Biochemist: What surface of the target does this nanobody cover?

Structural biologist: On RsfS, the ribosomal silencing factor from Bacillota, it covers a largely hydrophobic sheet face, adjoining loops and a helical stretch near the C-terminus. All structures and binding changes here are computed, and none is confirmed by measurement.

Biochemist: The target sequence is: MEDKVQLIVKACEDKIGKDIKIIELEKGRAIADYFIIVTGNTPNQTQAIADEVEKVAMENEIEVFSKEGYRDGNWILVDLGDIILHVFTPEFREYYDLERLWSK

The starting binder is: QVQLQESGGGLVQPGGSLRLSCAASGDTSSIFIEGWYRQSPGKQRELVATILLRSLAGHVYSVKGRFTISRENAKNAWYLQMNSLKPEDTGVYYCHALSRRSRESWGQGTQVTVSS

Here is the predicted structure of the unmutated complex.
């Protein structure tokens, strides 16, 4: 498991992110090496998780290419290049179920 | 229900370009992931490019720099611009949508043939 993945997971845990799932995507058939999926109970908590991840990325010279959905907070997507972080509220995580689509 | 229709496939020489279009109809407000997949002869259907959360585009390595996925917010349509085409790009191209509650929708496919 990449050291970057562990740093991002730790940042999620530091902001009380729940149900953290790491999906290693198949090489040659994927847009990244990993998805990290985490739940924050409210849009404010998802924003706090995303903020901490961005802070940790900056401290460790990991480039943040984009951050999407932050204002709404129901599904925040942080593009870290080889890692894509997905921060969901519980309702949105259940609705889109990315784990089923990409972990097979 | 969401219905998808591809267009823009055809026969092209190596080095050429094609632009695929996907038009979506039905309950399109629920689509949050758009994509293009392809199936080469004798192979499984594979991801080519996707747009996550209506904004983040990603391309698989074999097409990065040559293909570009894009979407048109107002028309429920997305596109695959294919440049510098190679014979190994030959296959049936399918547009794909993922909606709320994990509903997947697929087009019928459009043939792209790159002959040398």
């Amino acid at each position: 498991m990449e050291d970057k993945v562990q740093l991002i997971v730790k940042a999620c845990e530091d902001k009380i992110g729940k149900d953290i799932k790491i999906i290693e995507l198949e090489k040659g058939r994927a847009i990244a090496d990993y998805f990290i999926i985490v739940t924050g109970n409210t849009p404010n908590q998802t924003q706090a998780i995303a903020d901490e991840v961005e802070k940790v990325a900056m401290e460790n010279e990991i480039e943040v290419f984009s951050k999407e959905g932050y204002r709404d907070g129901n599904w925040i997507l942080v593009d870290l290049g080889d890692i894509i972080l997905h921060v969901f509220t519980p309702e949105f995580r259940e609705y889109y179920d990315l784990e089923r689509l990409w972990s097979k | 229900q969401v219905q998808l229709q591809e267009s823009g496939g055809g026969l092209v020489q190596p080095g050429g370009s094609l632009r695929l279009s996907c038009a979506a109809s039905g309950d399109t407000s629920s689509i949050f992931i758009e994509g293009w997949y392809r199936q080469s002869p004798g192979k499984q259907r594979e991801l080519v490019a996707t747009i996550l959360l209506r904004s983040l585009a990603g391309h698989v390595y074999s097409v990065k720099g040559r293909f570009t996925i894009s979407r048109e917010n107002a028309k429920n349509a997305w596109y695959l611009q294919m440049n510098s085409l190679k014979p190994e790009d030959t296959g049936v191209y399918y547009c794909h949508a993922l909606s709320r509650r994990s509903r997947e929708s697929w087009g019928q496919g459009t043939q792209v043939t790159v002959s040398s």

Numbering runs sequentially along each chain, not by an antibody scheme. What does the first round, Ser99Met + Arg100Asp in CDR3, do?

Structural biologist: Binder Ser99 grazes target Tyr95 and Tyr96, and binder Arg100 rests against Tyr96. Predicted affinity decreases, and the variant has no reliable pose. Aspartate may be too short to lie along the ring, but either substitution could be responsible.

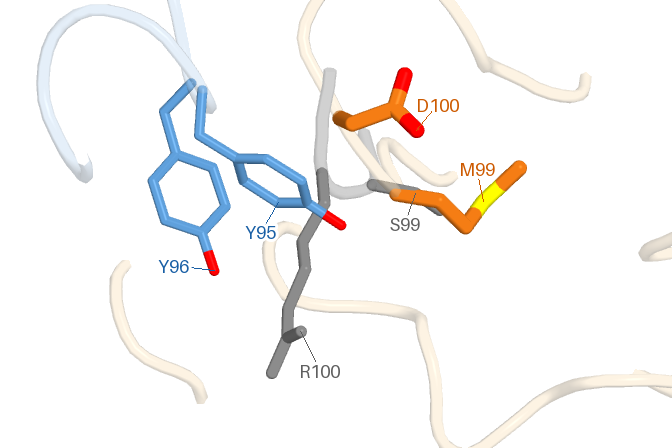
Ser99Met + Arg100Asp near target Tyr95 and Tyr96, with old side chains gray, new ones orange and target residues blue. In every panel, a dashed line is a polar contact in that particular model; the discussion ignores those that don't recur across predictions.

Biochemist: What about Ile33Leu in CDR1?

Structural biologist: Ile33 packs against target Trp75. With leucine, predicted affinity decreases and the binder's placement becomes uncertain. Both are equally hydrophobic, so the position of the branch may matter.

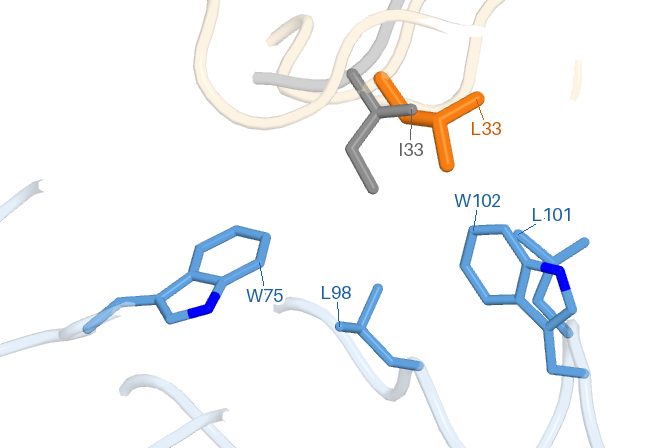
Ile33Leu beside target Trp75, Leu98, Leu101 and Trp102.

Biochemist: And Leu53Ile + Ser99Leu?

Structural biologist: Leu53, in CDR2, touches target Glu68, Trp75 and Leu77, while Ser99 skims the two tyrosines. The pair decreases predicted affinity and leaves no trustworthy complex. Both variants that enlarge Ser99 fare poorly, which might reflect crowding, but neither isolates it.

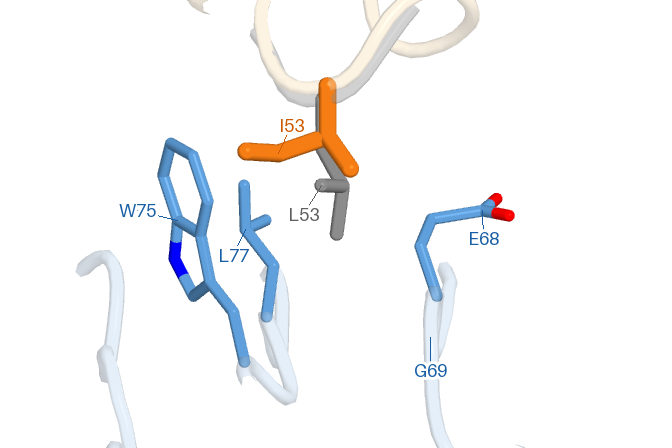
Leu53Ile, laid onto the earlier pose, near target Glu68, Trp75 and Leu77.

Biochemist: How does Leu56Ile + Gly58Thr fare in CDR2?

Structural biologist: Leu56 lies against target Leu77 and Asp79, and Gly58 hardly reaches target Ile31. Predicted affinity decreases, without a dependable pose. Both new residues branch close to the backbone and might strain the loop, though their effects cannot be separated.

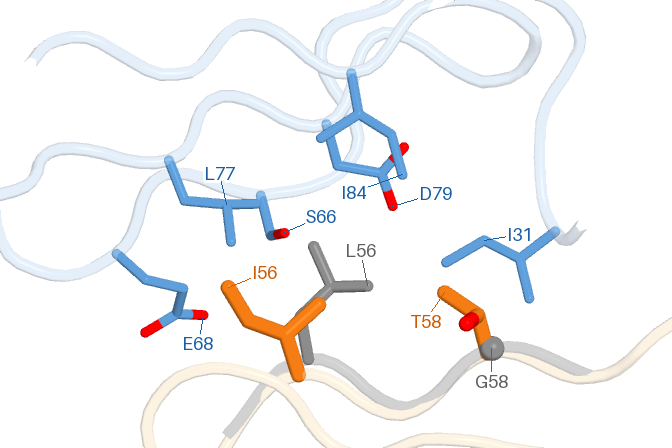
Leu56Ile + Gly58Thr, laid onto the earlier pose, near target Ile31, Leu77, Asp79 and Ile84.

Biochemist: What happens with Arg100Trp?

Structural biologist: This replaces the binder arginine leaning on target Tyr96. The result is a decrease in predicted affinity, with the docking unresolved. A long, flexible, cationic side chain may suit this aromatic patch better than a rigid ring, which would also fit the aspartate variant.

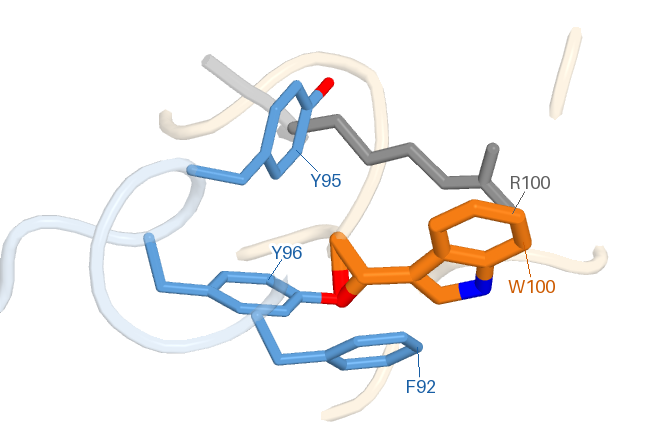
Arg100Trp beside target Phe92, Tyr95 and Tyr96.

Biochemist: And Gly58Leu?

Structural biologist: The glycine only brushes target Ile31. Predicted affinity increases, and this becomes the current lead. Leu58 packs against target Ile31 and Ile84, probably covering hydrophobic surface that glycine leaves open. Binder Leu47 also takes over from Thr50 in touching Ile31.

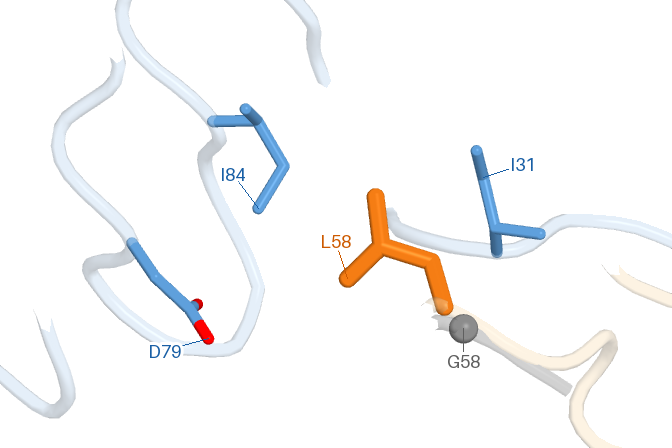
Gly58Leu near target Ile31, Asp79 and Ile84.

Biochemist: With Leu58 in place, what does Leu52Ile do?

Structural biologist: Leu52, in CDR2, sits against target Leu77. Predicted affinity decreases sharply, and no convincing pose emerges. Isoleucine's earlier branch may fit poorly against the sheet, though there are no contacts to confirm it.

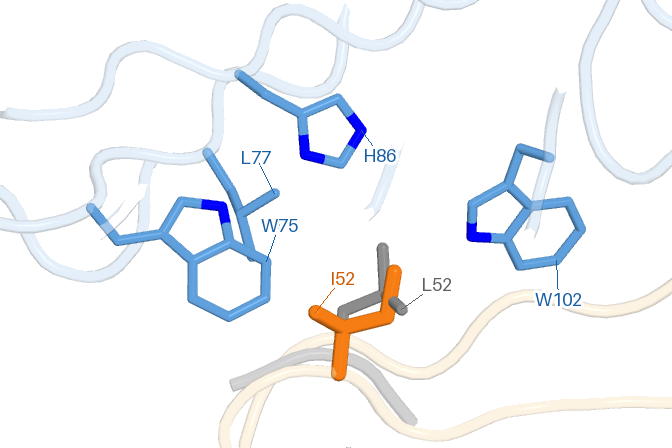
Leu52Ile facing target Trp75, Leu77, His86 and Trp102.

Biochemist: How about His59Val?

Structural biologist: His59, in CDR2, makes only glancing contact with target Ala30 and Ile31. Predicted affinity is essentially unchanged, so the current lead stays. Valine is just as peripheral, which probably explains it, and the Ile31 contact passes back from binder Leu47 to Thr50.

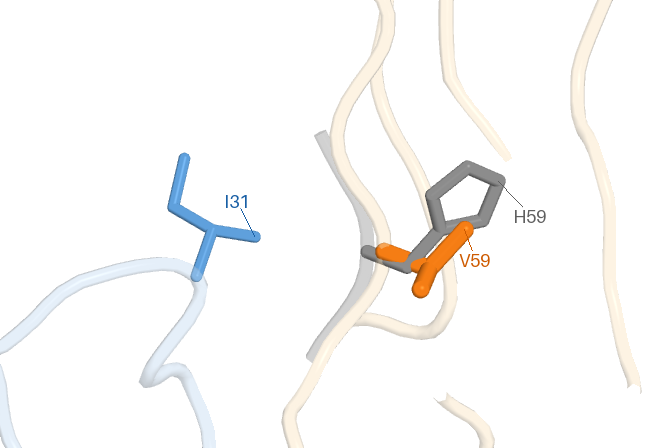
His59Val near target Ile31.

Biochemist: What about reversing a CDR3 charge with Arg101Glu?

Structural biologist: In the current lead, Arg101 rests on target Tyr95. Predicted affinity holds about level, and the substitution is not kept. Glutamate rests on the same ring, suggesting that charge matters little here. Binder Ser55 gains a hydrogen bond to target Glu68, without evident benefit.

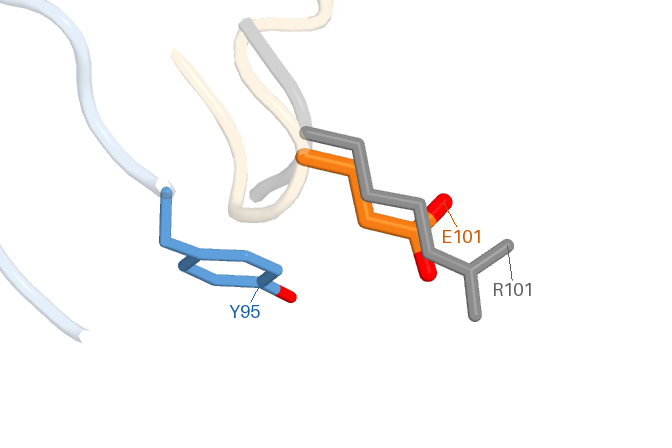
Arg101Glu beside target Tyr95.

Biochemist: And His59Ile?

Structural biologist: The histidine, again, skirts target Ala30 and Ile31. There is no appreciable change in predicted affinity, so His59 stays. Isoleucine scarcely touches them either, although binder Val60 now meets Ile31. Position 59 seems too marginal to reward hydrophobicity.

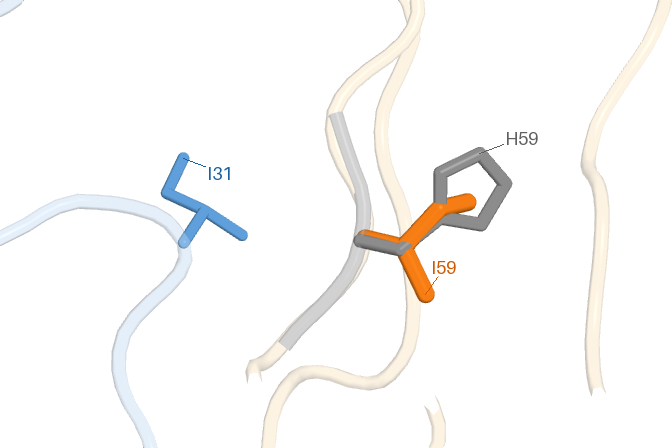
His59Ile near target Ile31.

Biochemist: What if a side chain is removed, as in Leu53Gly?

Structural biologist: Leu53 now lies on target Trp75 and Leu77. Predicted affinity stays about the same, and the current lead keeps its leucine. Glycine nearly loses both contacts, and binder Ile33 leaves Trp75, while binder Leu56 picks up target Glu68. The contacts do not clearly explain why this costs so little.

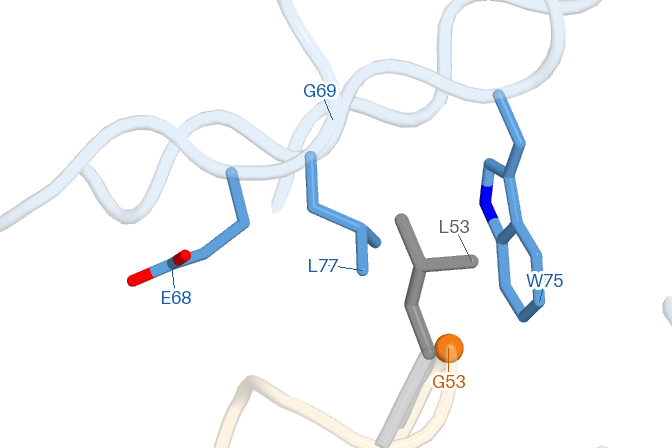
Leu53Gly near target Glu68, Trp75 and Leu77.

Biochemist: What does Leu98Tyr do in CDR3?

Structural biologist: By now, binder Leu98 only grazes the target's Tyr96 and Leu98. Tyrosine increases predicted affinity and joins Leu58 in the current lead. It packs against target Leu101, plausibly because the larger ring reaches farther. Binder Leu47 also gains a backbone hydrogen bond with target Gly28 and contact with Arg29, and binder Thr50 regains Ile31, while Ile33 slips off Trp75. The gain may therefore be partly indirect.

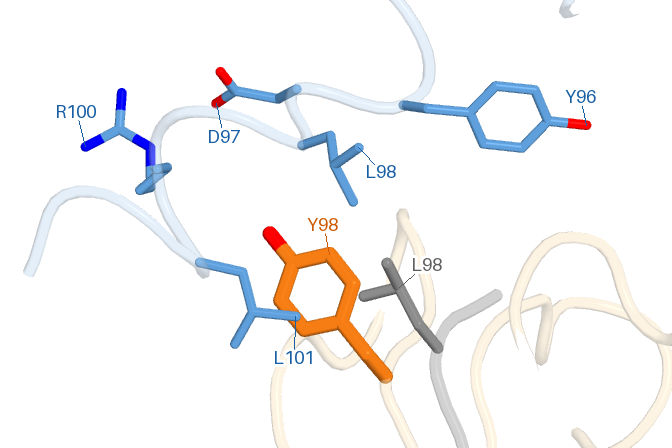
Leu98Tyr near target Tyr96, Leu98 and Leu101.

Biochemist: How does Leu52Ile behave on this background?

Structural biologist: Leu52 still contacts target Leu77. Predicted affinity decreases again, though less steeply. This time there is a pose: isoleucine touches target Trp75 and Leu77, but binder Leu56 loses target Asp79. Its shape may shift the rest of the loop unfavorably.

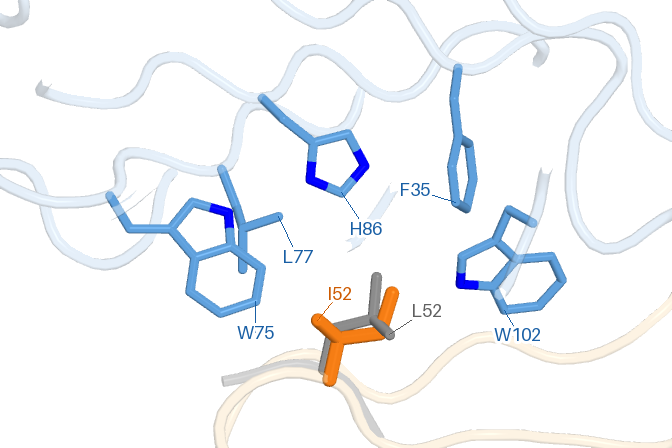
Leu52Ile amid target Phe35, Trp75, Leu77, His86 and Trp102.

Biochemist: And Phe32Gly + Leu52Phe?

Structural biologist: Phe32, in CDR1, packs against target Trp75 and Tyr96, and Leu52 against Leu77. Together the substitutions increase predicted affinity, and both enter the current lead. Gly32 makes little contact, but Phe52 nestles among target Ile31, Phe35, Trp75, Leu77, His86 and Trp102. Binder Ile33 now meets Trp75 and Tyr96, and Ser55 hydrogen-bonds to Glu68, while the contacts Leu47 and Thr50 had gained disappear. The new ring may fill an aromatic hollow as glycine makes room for Ile33, but neither substitution can be credited alone.

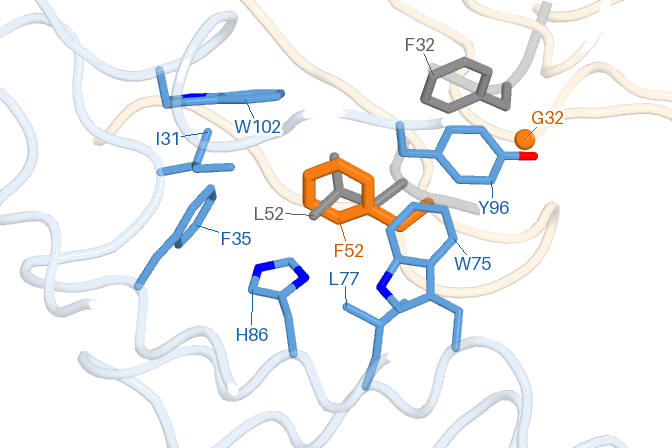
Phe32Gly + Leu52Phe with target Ile31, Phe35, Trp75, Leu77, His86, Tyr96 and Trp102.

Biochemist: What about Arg103Trp in CDR3?

Structural biologist: Arg103 hydrogen-bonds to the backbone of target Tyr95. Predicted affinity decreases. Tryptophan finds no stable contact, and although binder Ser102 bonds to that backbone, Tyr98 stops doing so. Binder Ile33 also loses target Tyr96, and Glu104 loses target Leu101. The arginine probably helps hold CDR3 against the helix.

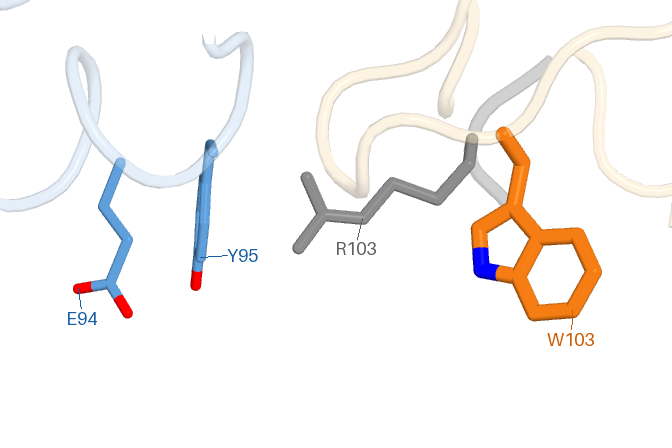
Arg103Trp near target Glu94 and Tyr95.

Biochemist: And Leu53Gly + Ser55Asn in CDR2?

Structural biologist: Leu53 covers target Trp75 and Leu77, while Ser55 packs against target Glu68 and hydrogen-bonds to it. The decrease in predicted affinity is large. Gly53 merely brushes Trp75, and Asn55 hardly reaches Glu68. Binder Ile33, Tyr98 and Arg100 also lose contacts with target Tyr96, Tyr95 and Phe92, respectively. Leu53Gly was neutral earlier, which casts suspicion on the asparagine, but the background has changed and the two losses may compound.

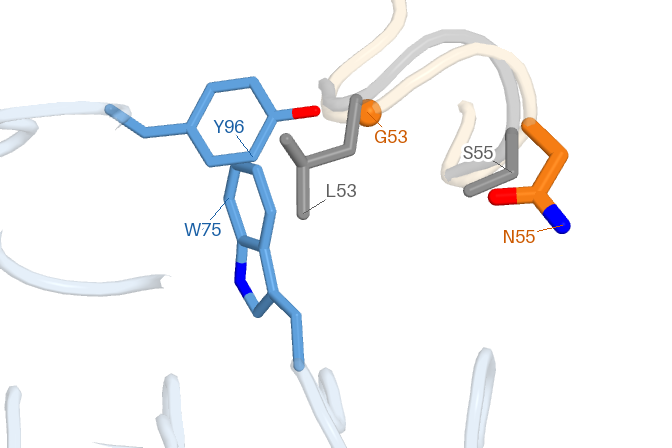
Leu53Gly + Ser55Asn, with the old binder laid onto the new pose, near target Trp75 and Tyr96.

Biochemist: Which design comes out best overall?

Structural biologist: The one carrying Phe32Gly + Leu52Phe + Gly58Leu + Leu98Tyr. Its predicted affinity is far above that of the start, and its interface is modelled with confidence.

Its sequence is: QVQLQESGGGLVQPGGSLRLSCAASGDTSSIGIEGWYRQSPGKQRELVATIFLRSLALHVYSVKGRFTISRENAKNAWYLQMNSLKPEDTGVYYCHAYSRRSRESWGQGTQVTVSS

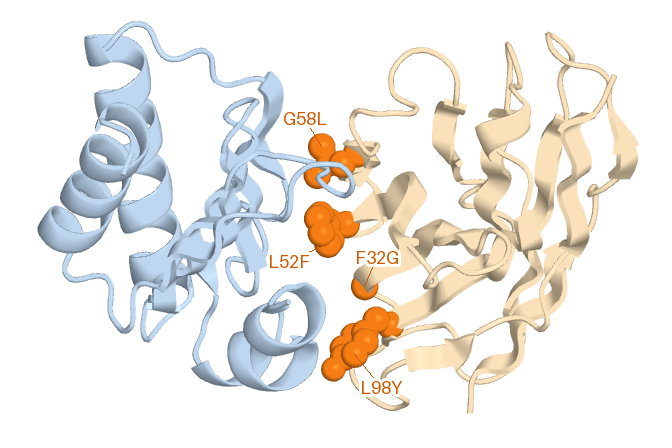
The whole final complex, with the target pale blue, the binder pale orange and side chains that differ from the start as orange spheres.

Biochemist: So what does this target want from a binder?

Structural biologist: The predictions favor hydrophobic cover of the sheet: phenylalanine at binder position 52, paired with glycine at 32, and leucine at 58 against target Ile31 and Ile84. Binder Ile33, Leu53 and Leu56 extend that cover over Trp75 and Leu77, with a small hydroxyl at 55 bonding to target Glu68.

Along the helical stretch, they favor tyrosine at binder position 98, arginine at 100 against the aromatic rings, and arginine at 103 bonding to the Tyr95 backbone. The framework contributes too, though untested by substitution: binder Glu46 forms a salt bridge with target Arg29, Val60 packs on Arg29 and Ala30, and Tyr61 hydrogen-bonds to Ala30 and Asp33.

The substitutions tried at binder positions 59 and 101 offer little. The predictions argue against isoleucine at 52, leucine at 33, tryptophan at 100 or 103, and Leu53Gly together with Ser55Asn. Less certainly, they discourage enlarging Ser99.